# A nanobody against a DUF2059 domain-containing protein

The surface that this nanobody covered on its target, a DUF2059 domain-containing protein, was mostly helical. It offered a patch of leucine, phenylalanine and other nonpolar side chains, along with a lysine and a scattering of glutamates.

The target sequence: MDIDYSKIEAELVEELALAGLPQPKREELLGKMLEALLKRIFMDTMERLGEKGMTEYESLIETEPSEAAVGKFLEEHIPNYGAFVQDIVDQFKKDIKAVAA

The starting nanobody: EVQLVESGGGLVQAGGSLRLSCAASGFTSSNDIFTWYRQAPGKEREWVAAIVSSAFIEYADSVKGRFTISRDNSKNTVYLQMNSLKPEDTAVYYCNVELDFLSPDSEEYWGQGTQVTVSS

Structure prediction before any mutation:
């Protein structure tokens, strides 16, 4: 799986205007956001895979696969997985902005 | 009873490496997220890295490329391999787990911490 979390971090800092916070508080908040995002990506991915796809995913993970093998599996089951994840990120940012307002 | 026990901390020279372990017990793993945090004296606790399902991983920008989080499900143990250590990495490192994070009954647990000291 090859999600560019560094780019996502930069977007969160910029779009939520976190640069004005003292660095310790900015890092704390960013960490909580990234953790929440990771959970949402996992949850939405499993939901999209469905019961059969989740079972196949669990079997794959038991083989201790390479990162590339996991990425290939996800792309095969969710065509254009990168766009799928980007949609999740976009909605996540929207939800955070609504709560922060 | 859920328990997390960190180990592997110590004193190391800048540029060196350490491998932290977080041995978890007392629960059946299902939709768990393990997170490493660190806290230096006088600073807020800092998120370092997280892992879901052995394959969904994220790192703080400050450690990306130097630290690797991984999980051995057979031992129910999460690791943090720390390479190219800098004095700025000096902190108490804490393991955290949130169990069943998809459930409203999810619970969060912390280990006791392990000290990492990087000398220049």
């Amino acid at each position: 799986m090859d999600i560019d979390y560094s780019k996502i971090e930069a977007e969160l800092v910029e779009e939520l205007a976190l640069a004005g916070l003292p660095q310790p508080k900015r890092e704390e908040l960013l960490g909580k956001m990234l953790e929440a995002l990771l959970k949402r990506i996992f949850m939405d991915t499993m939901e999209r895979l469905g019961e059969k796809g989740m079972t196949e995913y669990e079997s794959l993970i038991e083989t201790e696969p390479s990162e590339a093998a996991v990425g290939k599996f996800l792309e095969e089951h969710i065509p254009n997985y990168g766009a799928f994840v980007q949609d999740i990120v976009d909605q996540f940012k929207k939800d955070i902005k609504a709560v922060a307002a | 009873e859920v328990q997390l026990v960190e180990s592997g901390g110590g004193l190391v020279q800048a540029g060196g490496s350490l491998r932290l372990s977080c041995a978890a017990s007392g629960f059946t793993s299902s939709n768990d997220i393990f997170t490493w945090y660190r806290q230096a004296p006088g600073k807020e606790r800092e998120w370092v890295a997280a892992i879901v399902s052995s394959a969904f991983i994220e790192y703080a920008d400050s450690v990306k490329g130097r630290f690797t989080i991984s999980r051995d499900n057979s031992k129910n143990t999460v690791y943090l391999q720390m390479n190219s250590l800098k004095p700025e990495d000096t902190a108490v490192y804490y393991c955290n787990v949130e169990l069943d994070f998809l459930s409203p009954d999810s619970e969060e647990y912390w280990g006791q911490g392990t000290q990492v000291t990087v000398s220049s």

Every structure and outcome here was computed rather than measured, and each verdict rested on the predicted interface. Numbering runs sequentially along each chain and follows no antibody scheme.

At the start, the binder's CDR2 lay against target L38, F42 and Y57, while CDR3 met target K39, F42 and M43. Each variant was built on the incumbent, the best design so far, and compared with it.

## 1. E58R and F101Q

Pairing E58R in CDR2 with F101Q in CDR3 made the nanobody less likely to bind, by the model. The arginine kept target Y5, reached L34 and formed a salt bridge with E9. The glutamine stayed on target K39 but lost F42. That lost nonpolar contact may have outweighed the new charge pair, though either replacement could have been responsible.

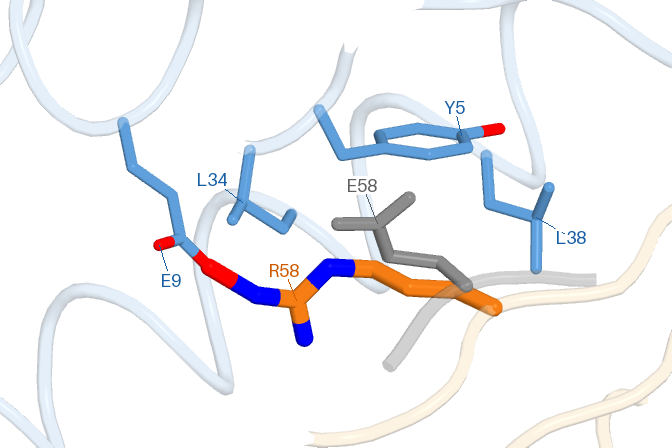
E58R, with the old side chain in gray, the new one in orange, and target Y5, E9, L34 and L38 in blue. Dashes in these pictures mark polar contacts in a single prediction; the text goes by what most predictions agree on, which may be fewer bonds.

## 2. I33Y and Y59N

With I33Y in CDR1 and Y59N in CDR2, predicted binding became less likely. The tyrosine added target L38 to the isoleucine's contacts with E35 and K39, but binder Y37 lost its hydrogen bond to target E35. Position 59 had no consistent partner before or after, and the two effects could not be separated.

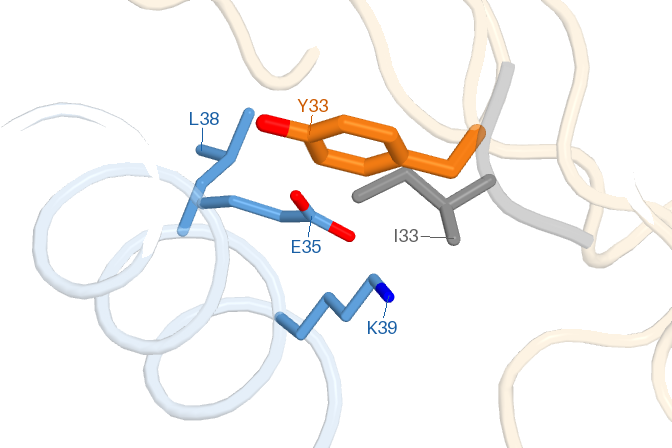
I33Y beside target E35, L38 and K39.

## 3. S53N

The single CDR2 replacement S53N left the design far less likely to bind, according to the model. Serine had rested against target F42 and Y57 and hydrogen-bonded to the latter. With asparagine, the nanobody could not be placed reliably, perhaps because the larger side chain did not fit that bonding geometry.

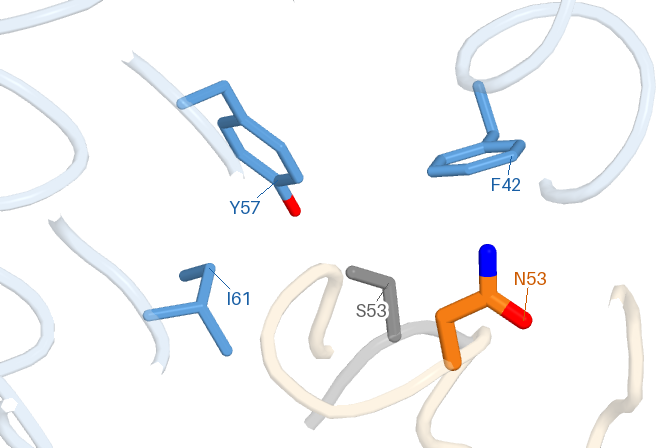
S53N with target F42, Y57 and I61.

## 4. S54V

Next door, S54V made binding more likely in the model, and this variant became the incumbent. Serine had only grazed target I61, whereas valine settled against E67 and V70. Binder F56 also gained target L74, although binder S53 slipped off F42. A branched nonpolar side chain probably covered this helical surface better than a small hydroxyl.

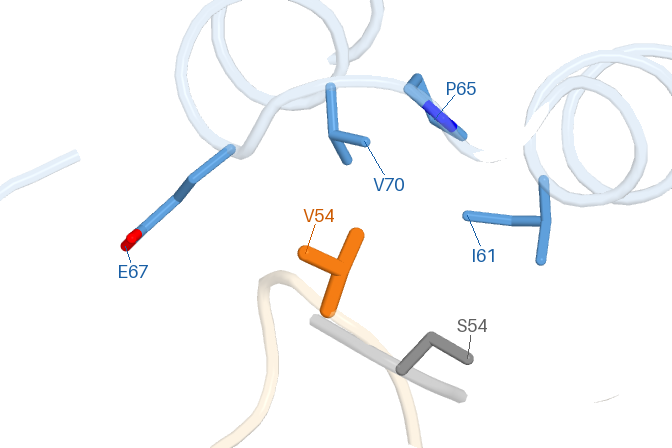
S54V near target I61, P65, E67 and V70, with the old binder laid onto the new pose.

## 5. I33L and F56V

Combining I33L in CDR1 with F56V in CDR2 gave a variant modelled as much less likely to bind. Binder I33 had touched target K39, while F56 had spanned target I41, F42, T45, Y57 and L74. No dependable arrangement emerged afterward. Removing so well-connected a ring was the likelier cause, but it was not tested alone.

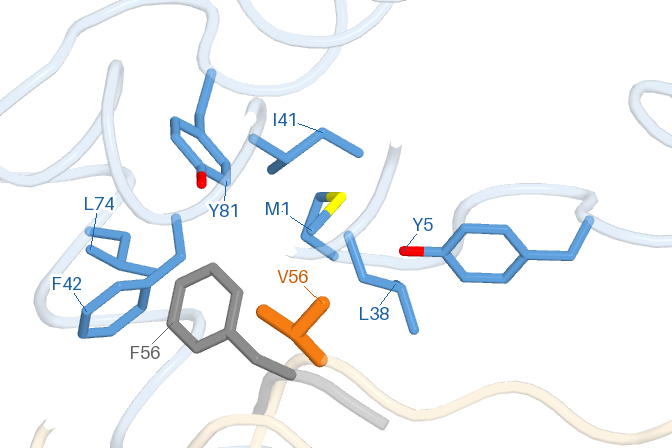
F56V among target L38, I41, F42 and L74.

## 6. Y59L and F101S

Y59L and F101S together lowered the computed likelihood of binding. Leucine gave up the tyrosine's faint contacts with target E9 and L34. Serine made a backbone hydrogen bond with target K39 but lost F42, and binder V54 moved from target E67 and V70 to I61. The new polar contact apparently did not repay the lost packing.

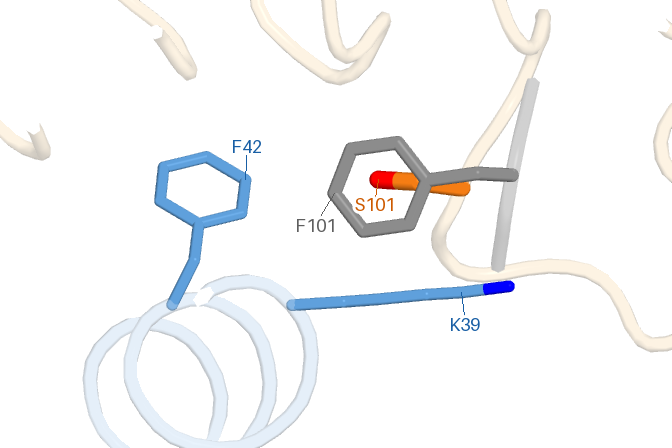
F101S beside target K39 and F42.

## 7. F101M

With F101M alone, the nanobody was about as likely to bind as before, by the model, and the incumbent kept its phenylalanine. Methionine touched both target K39 and F42, just as the ring had. This suggested that nonpolar reach mattered more here than aromaticity.

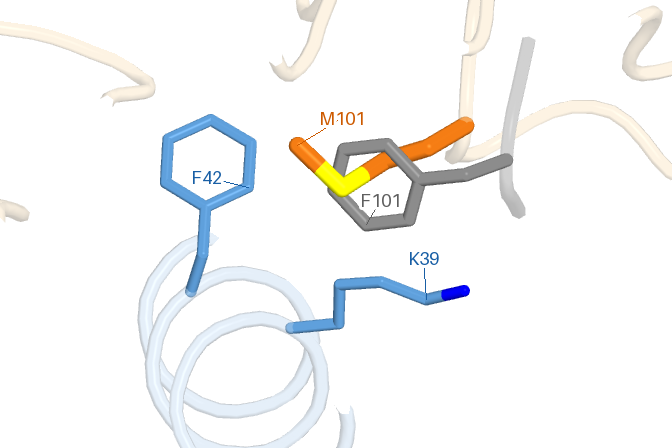
F101M against target K39 and F42.

## 8. E58V and Y59F

The CDR2 pair E58V and Y59F was predicted to be more likely to bind, and both were carried forward. Valine kept the glutamate's contacts with target Y5 and L38 and added L34, while framework D61 gained a hydrogen bond to target S6. Binder F59 had no regular partner. Trading a charge for a nonpolar group beside two leucines plausibly helped, although neither replacement was isolated.

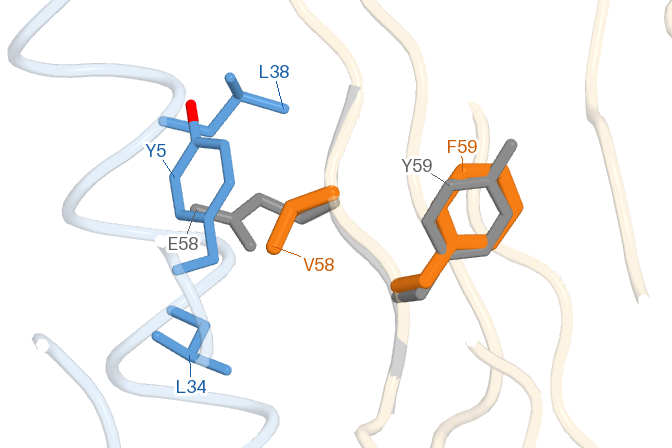
E58V and Y59F with target Y5, L34 and L38.

## 9. V52W and I57Y

Two more CDR2 replacements, V52W and I57Y, sharply reduced the modelled chance of binding. Tryptophan retained target L38 and F42 and added K39. Tyrosine exchanged glancing contacts with target Y5 and L38 for packing and a hydrogen bond with E67. These gains did not explain the result, though the added bulk may have strained the fit.

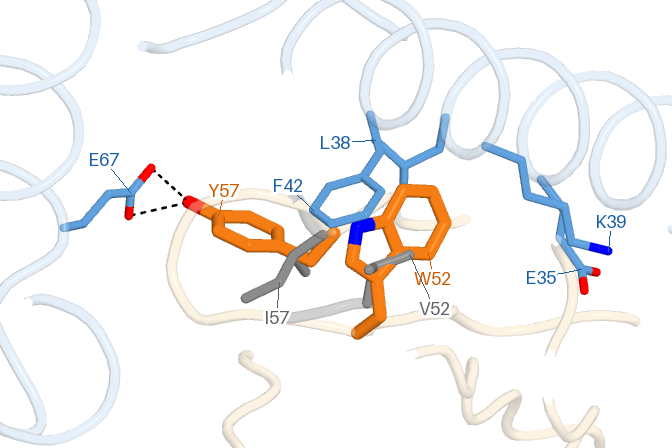
V52W and I57Y near target L38, K39, F42 and E67.

## 10. S53V

S53V produced a design that the model found far less likely to bind. Valine lay against target F42 and I61, but had no hydroxyl to maintain the hydrogen bond to Y57. Taken with S53N, this suggested that the position needed both small size and hydrogen bonding.

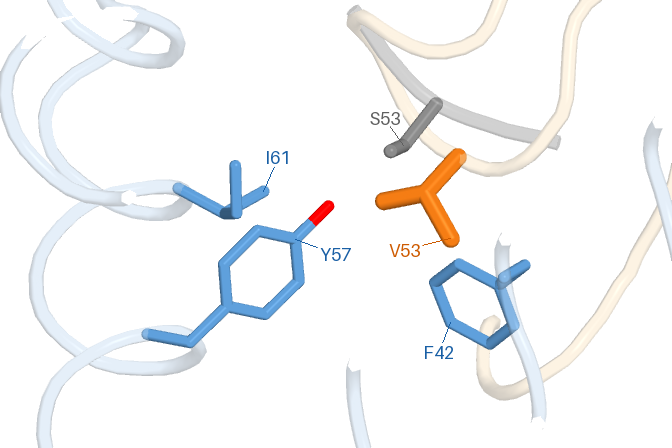
S53V beside target F42, Y57 and I61.

## 11. V58Y

After V58Y, binding was less likely by the model's estimate. Tyrosine held on to target Y5 and L34 and hydrogen-bonded to E9, but lost L38. As with arginine earlier, reaching the glutamate came without contact with that leucine, which compact valine seemed better shaped to cover.

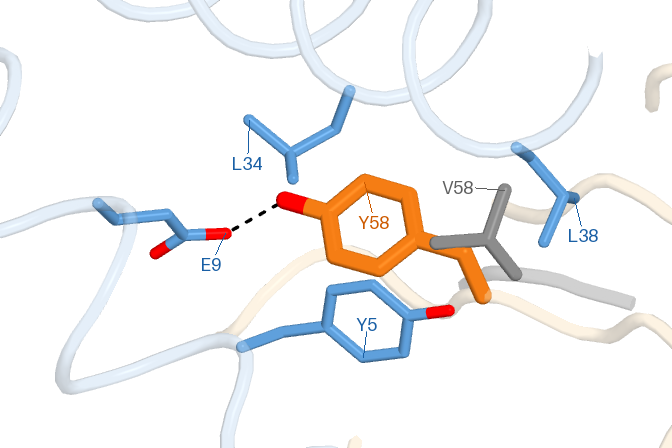
V58Y with target Y5, E9, L34 and L38.

## 12. V58I and E98D

The conservative pair V58I in CDR2 and E98D in CDR3 came out less likely to bind in the prediction. Isoleucine met the same target residues as valine. Aspartate preserved the salt bridge to target K39 and remained near the like charge of E35. Elsewhere, binder I33 lost target E35, binder Y37 gained a hydrogen bond to it, and framework E44 approached the negative target E28. These mixed shifts offered no clear explanation.

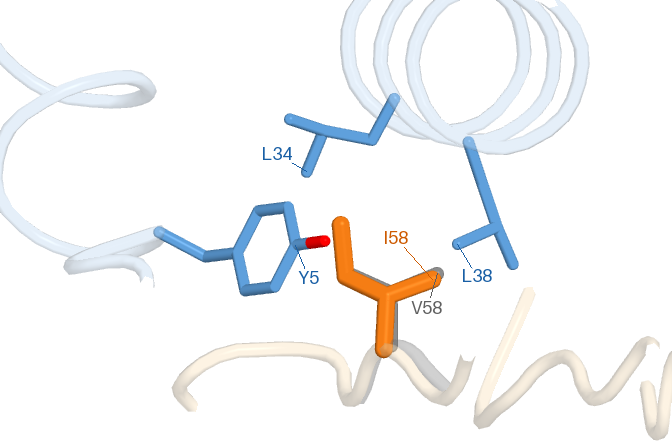
V58I against target Y5, L34 and L38.

## 13. F101S

On its own, F101S made the nanobody less likely to bind, as modelled. Serine again kept target K39 and lost F42, and binder F56 came away from target Y57. This isolated replacement supported the idea that position 101 needed to reach the target's phenylalanine.

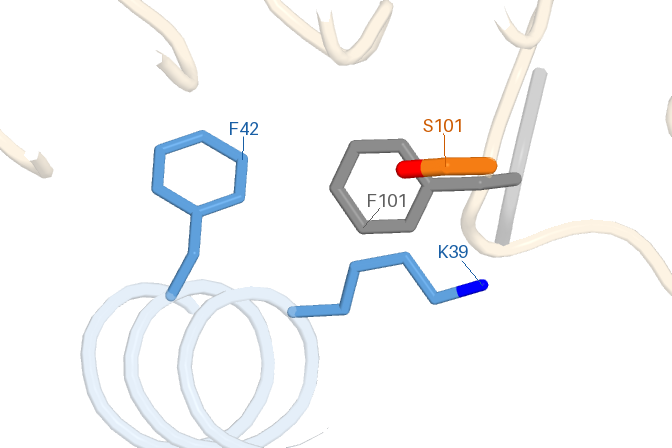
F101S near target K39 and F42.

## 14. A55Y and L102M

A55Y in CDR2 and L102M in CDR3 raised the predicted likelihood of binding, and both entered the incumbent. Alanine had touched only target V70, while tyrosine also covered E67, G71, L74 and Y81. Methionine kept target M43 and added F42, and binder F101 gained M43. Both loops seemed to bury more surface, so the credit could not be assigned to either.

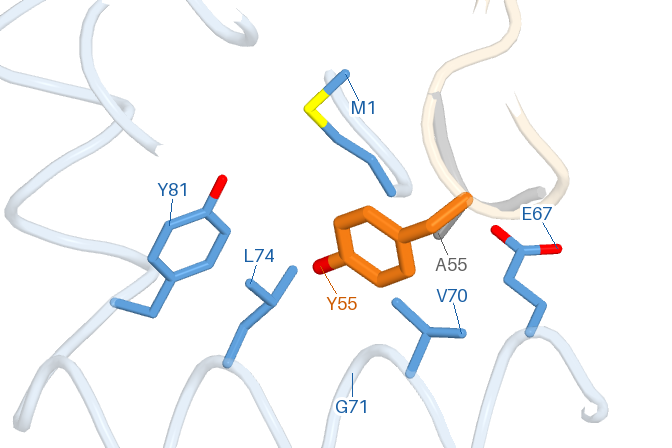
A55Y among target E67, V70, G71, L74 and Y81.

## 15. F101Y

F101Y added just a hydroxyl, yet the model judged the variant far less likely to bind. The ring stayed on target K39 and M43 but left F42, and binder Y55 lost target Y81. Accommodating a polar tip may have pulled the ring out of its nonpolar seat.

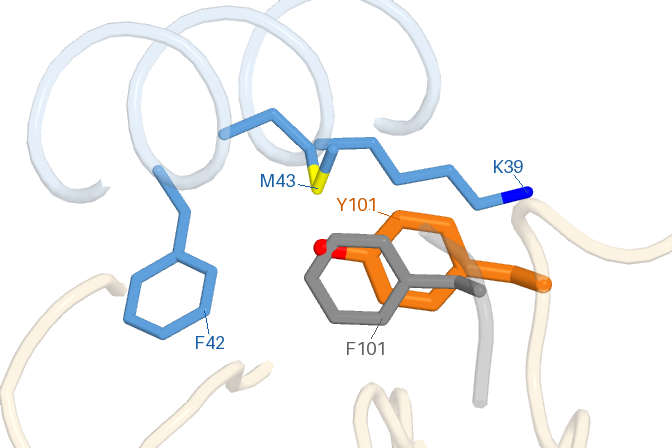
F101Y with target K39, F42 and M43.

## 16. I57F and F101Y

When I57F accompanied F101Y, computed binding was less likely than for the incumbent. The new CDR2 phenylalanine reached target E67, where isoleucine had merely brushed Y5 and L38. Binder Y101 again missed target F42, and now M102 did too. The setback was smaller than with F101Y alone, for reasons the contacts left unclear.

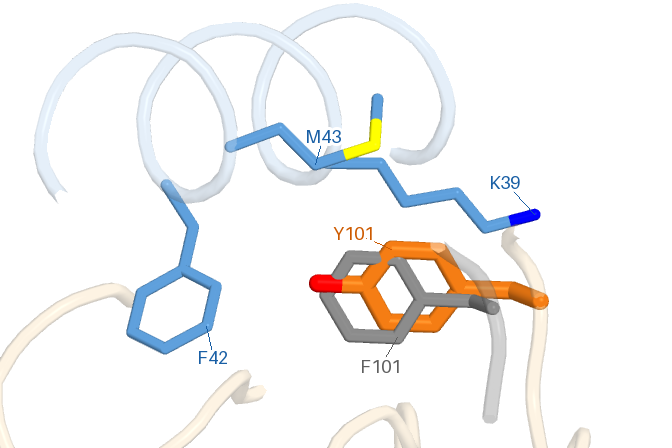
F101Y beside target K39, F42 and M43.

## 17. V52A

Trimming CDR2 with V52A made binding much less likely, by the model. Alanine still touched target L38 and F42, but binder Y55 lost target Y81, and binder F56 lost target Y57 and L74. Given the tryptophan variant too, valine may have been the size that seated the loop's aromatic rings best.

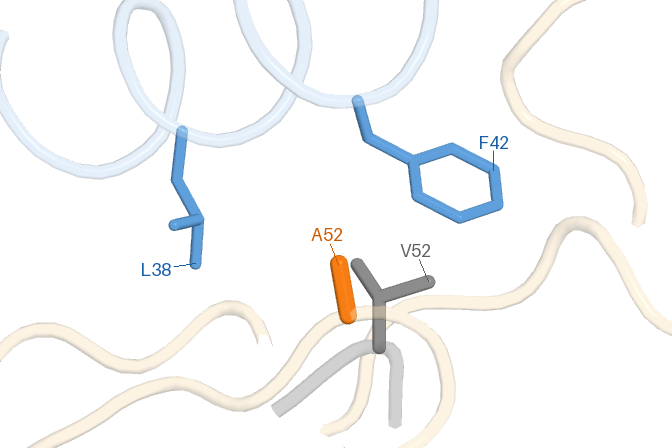
V52A against target L38 and F42.

## What this target wants

The best design was variant 14, carrying S54V, A55Y, E58V, Y59F and L102M. By the model, it was far more likely to bind than the starting nanobody, and its interface was predicted with confidence.

Its sequence: EVQLVESGGGLVQAGGSLRLSCAASGFTSSNDIFTWYRQAPGKEREWVAAIVSVYFIVFADSVKGRFTISRDNSKNTVYLQMNSLKPEDTAVYYCNVELDFMSPDSEEYWGQGTQVTVSS

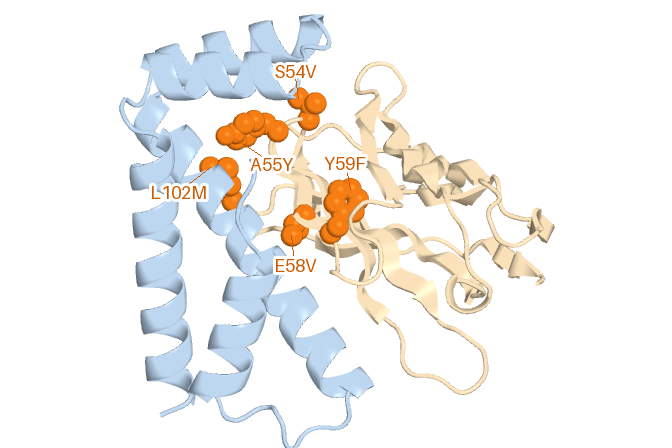
The final complex, with the target in pale blue, the binder in pale orange, and side chains that differ from the start as orange spheres.

The predictions favored nonpolar coverage around target L38 and F42, extending toward V70 and L74. In the binder's CDR2, that meant valines at 52, 54 and 58, aromatic rings at 55 and 56, and a serine at 53 to hydrogen-bond with target Y57. The evidence for the two rings came only from paired replacements. In CDR3, the model preferred phenylalanine or methionine at 101 to reach target F42, and the best design flanked it with M102 and a salt bridge from E98 to target K39.

The predictions argued against resizing binder 52, enlarging 53 or the valine at 58, shrinking 56, and placing a polar group at 101. Variants that gained a hydrogen bond or salt bridge while giving up nonpolar packing repeatedly fared worse.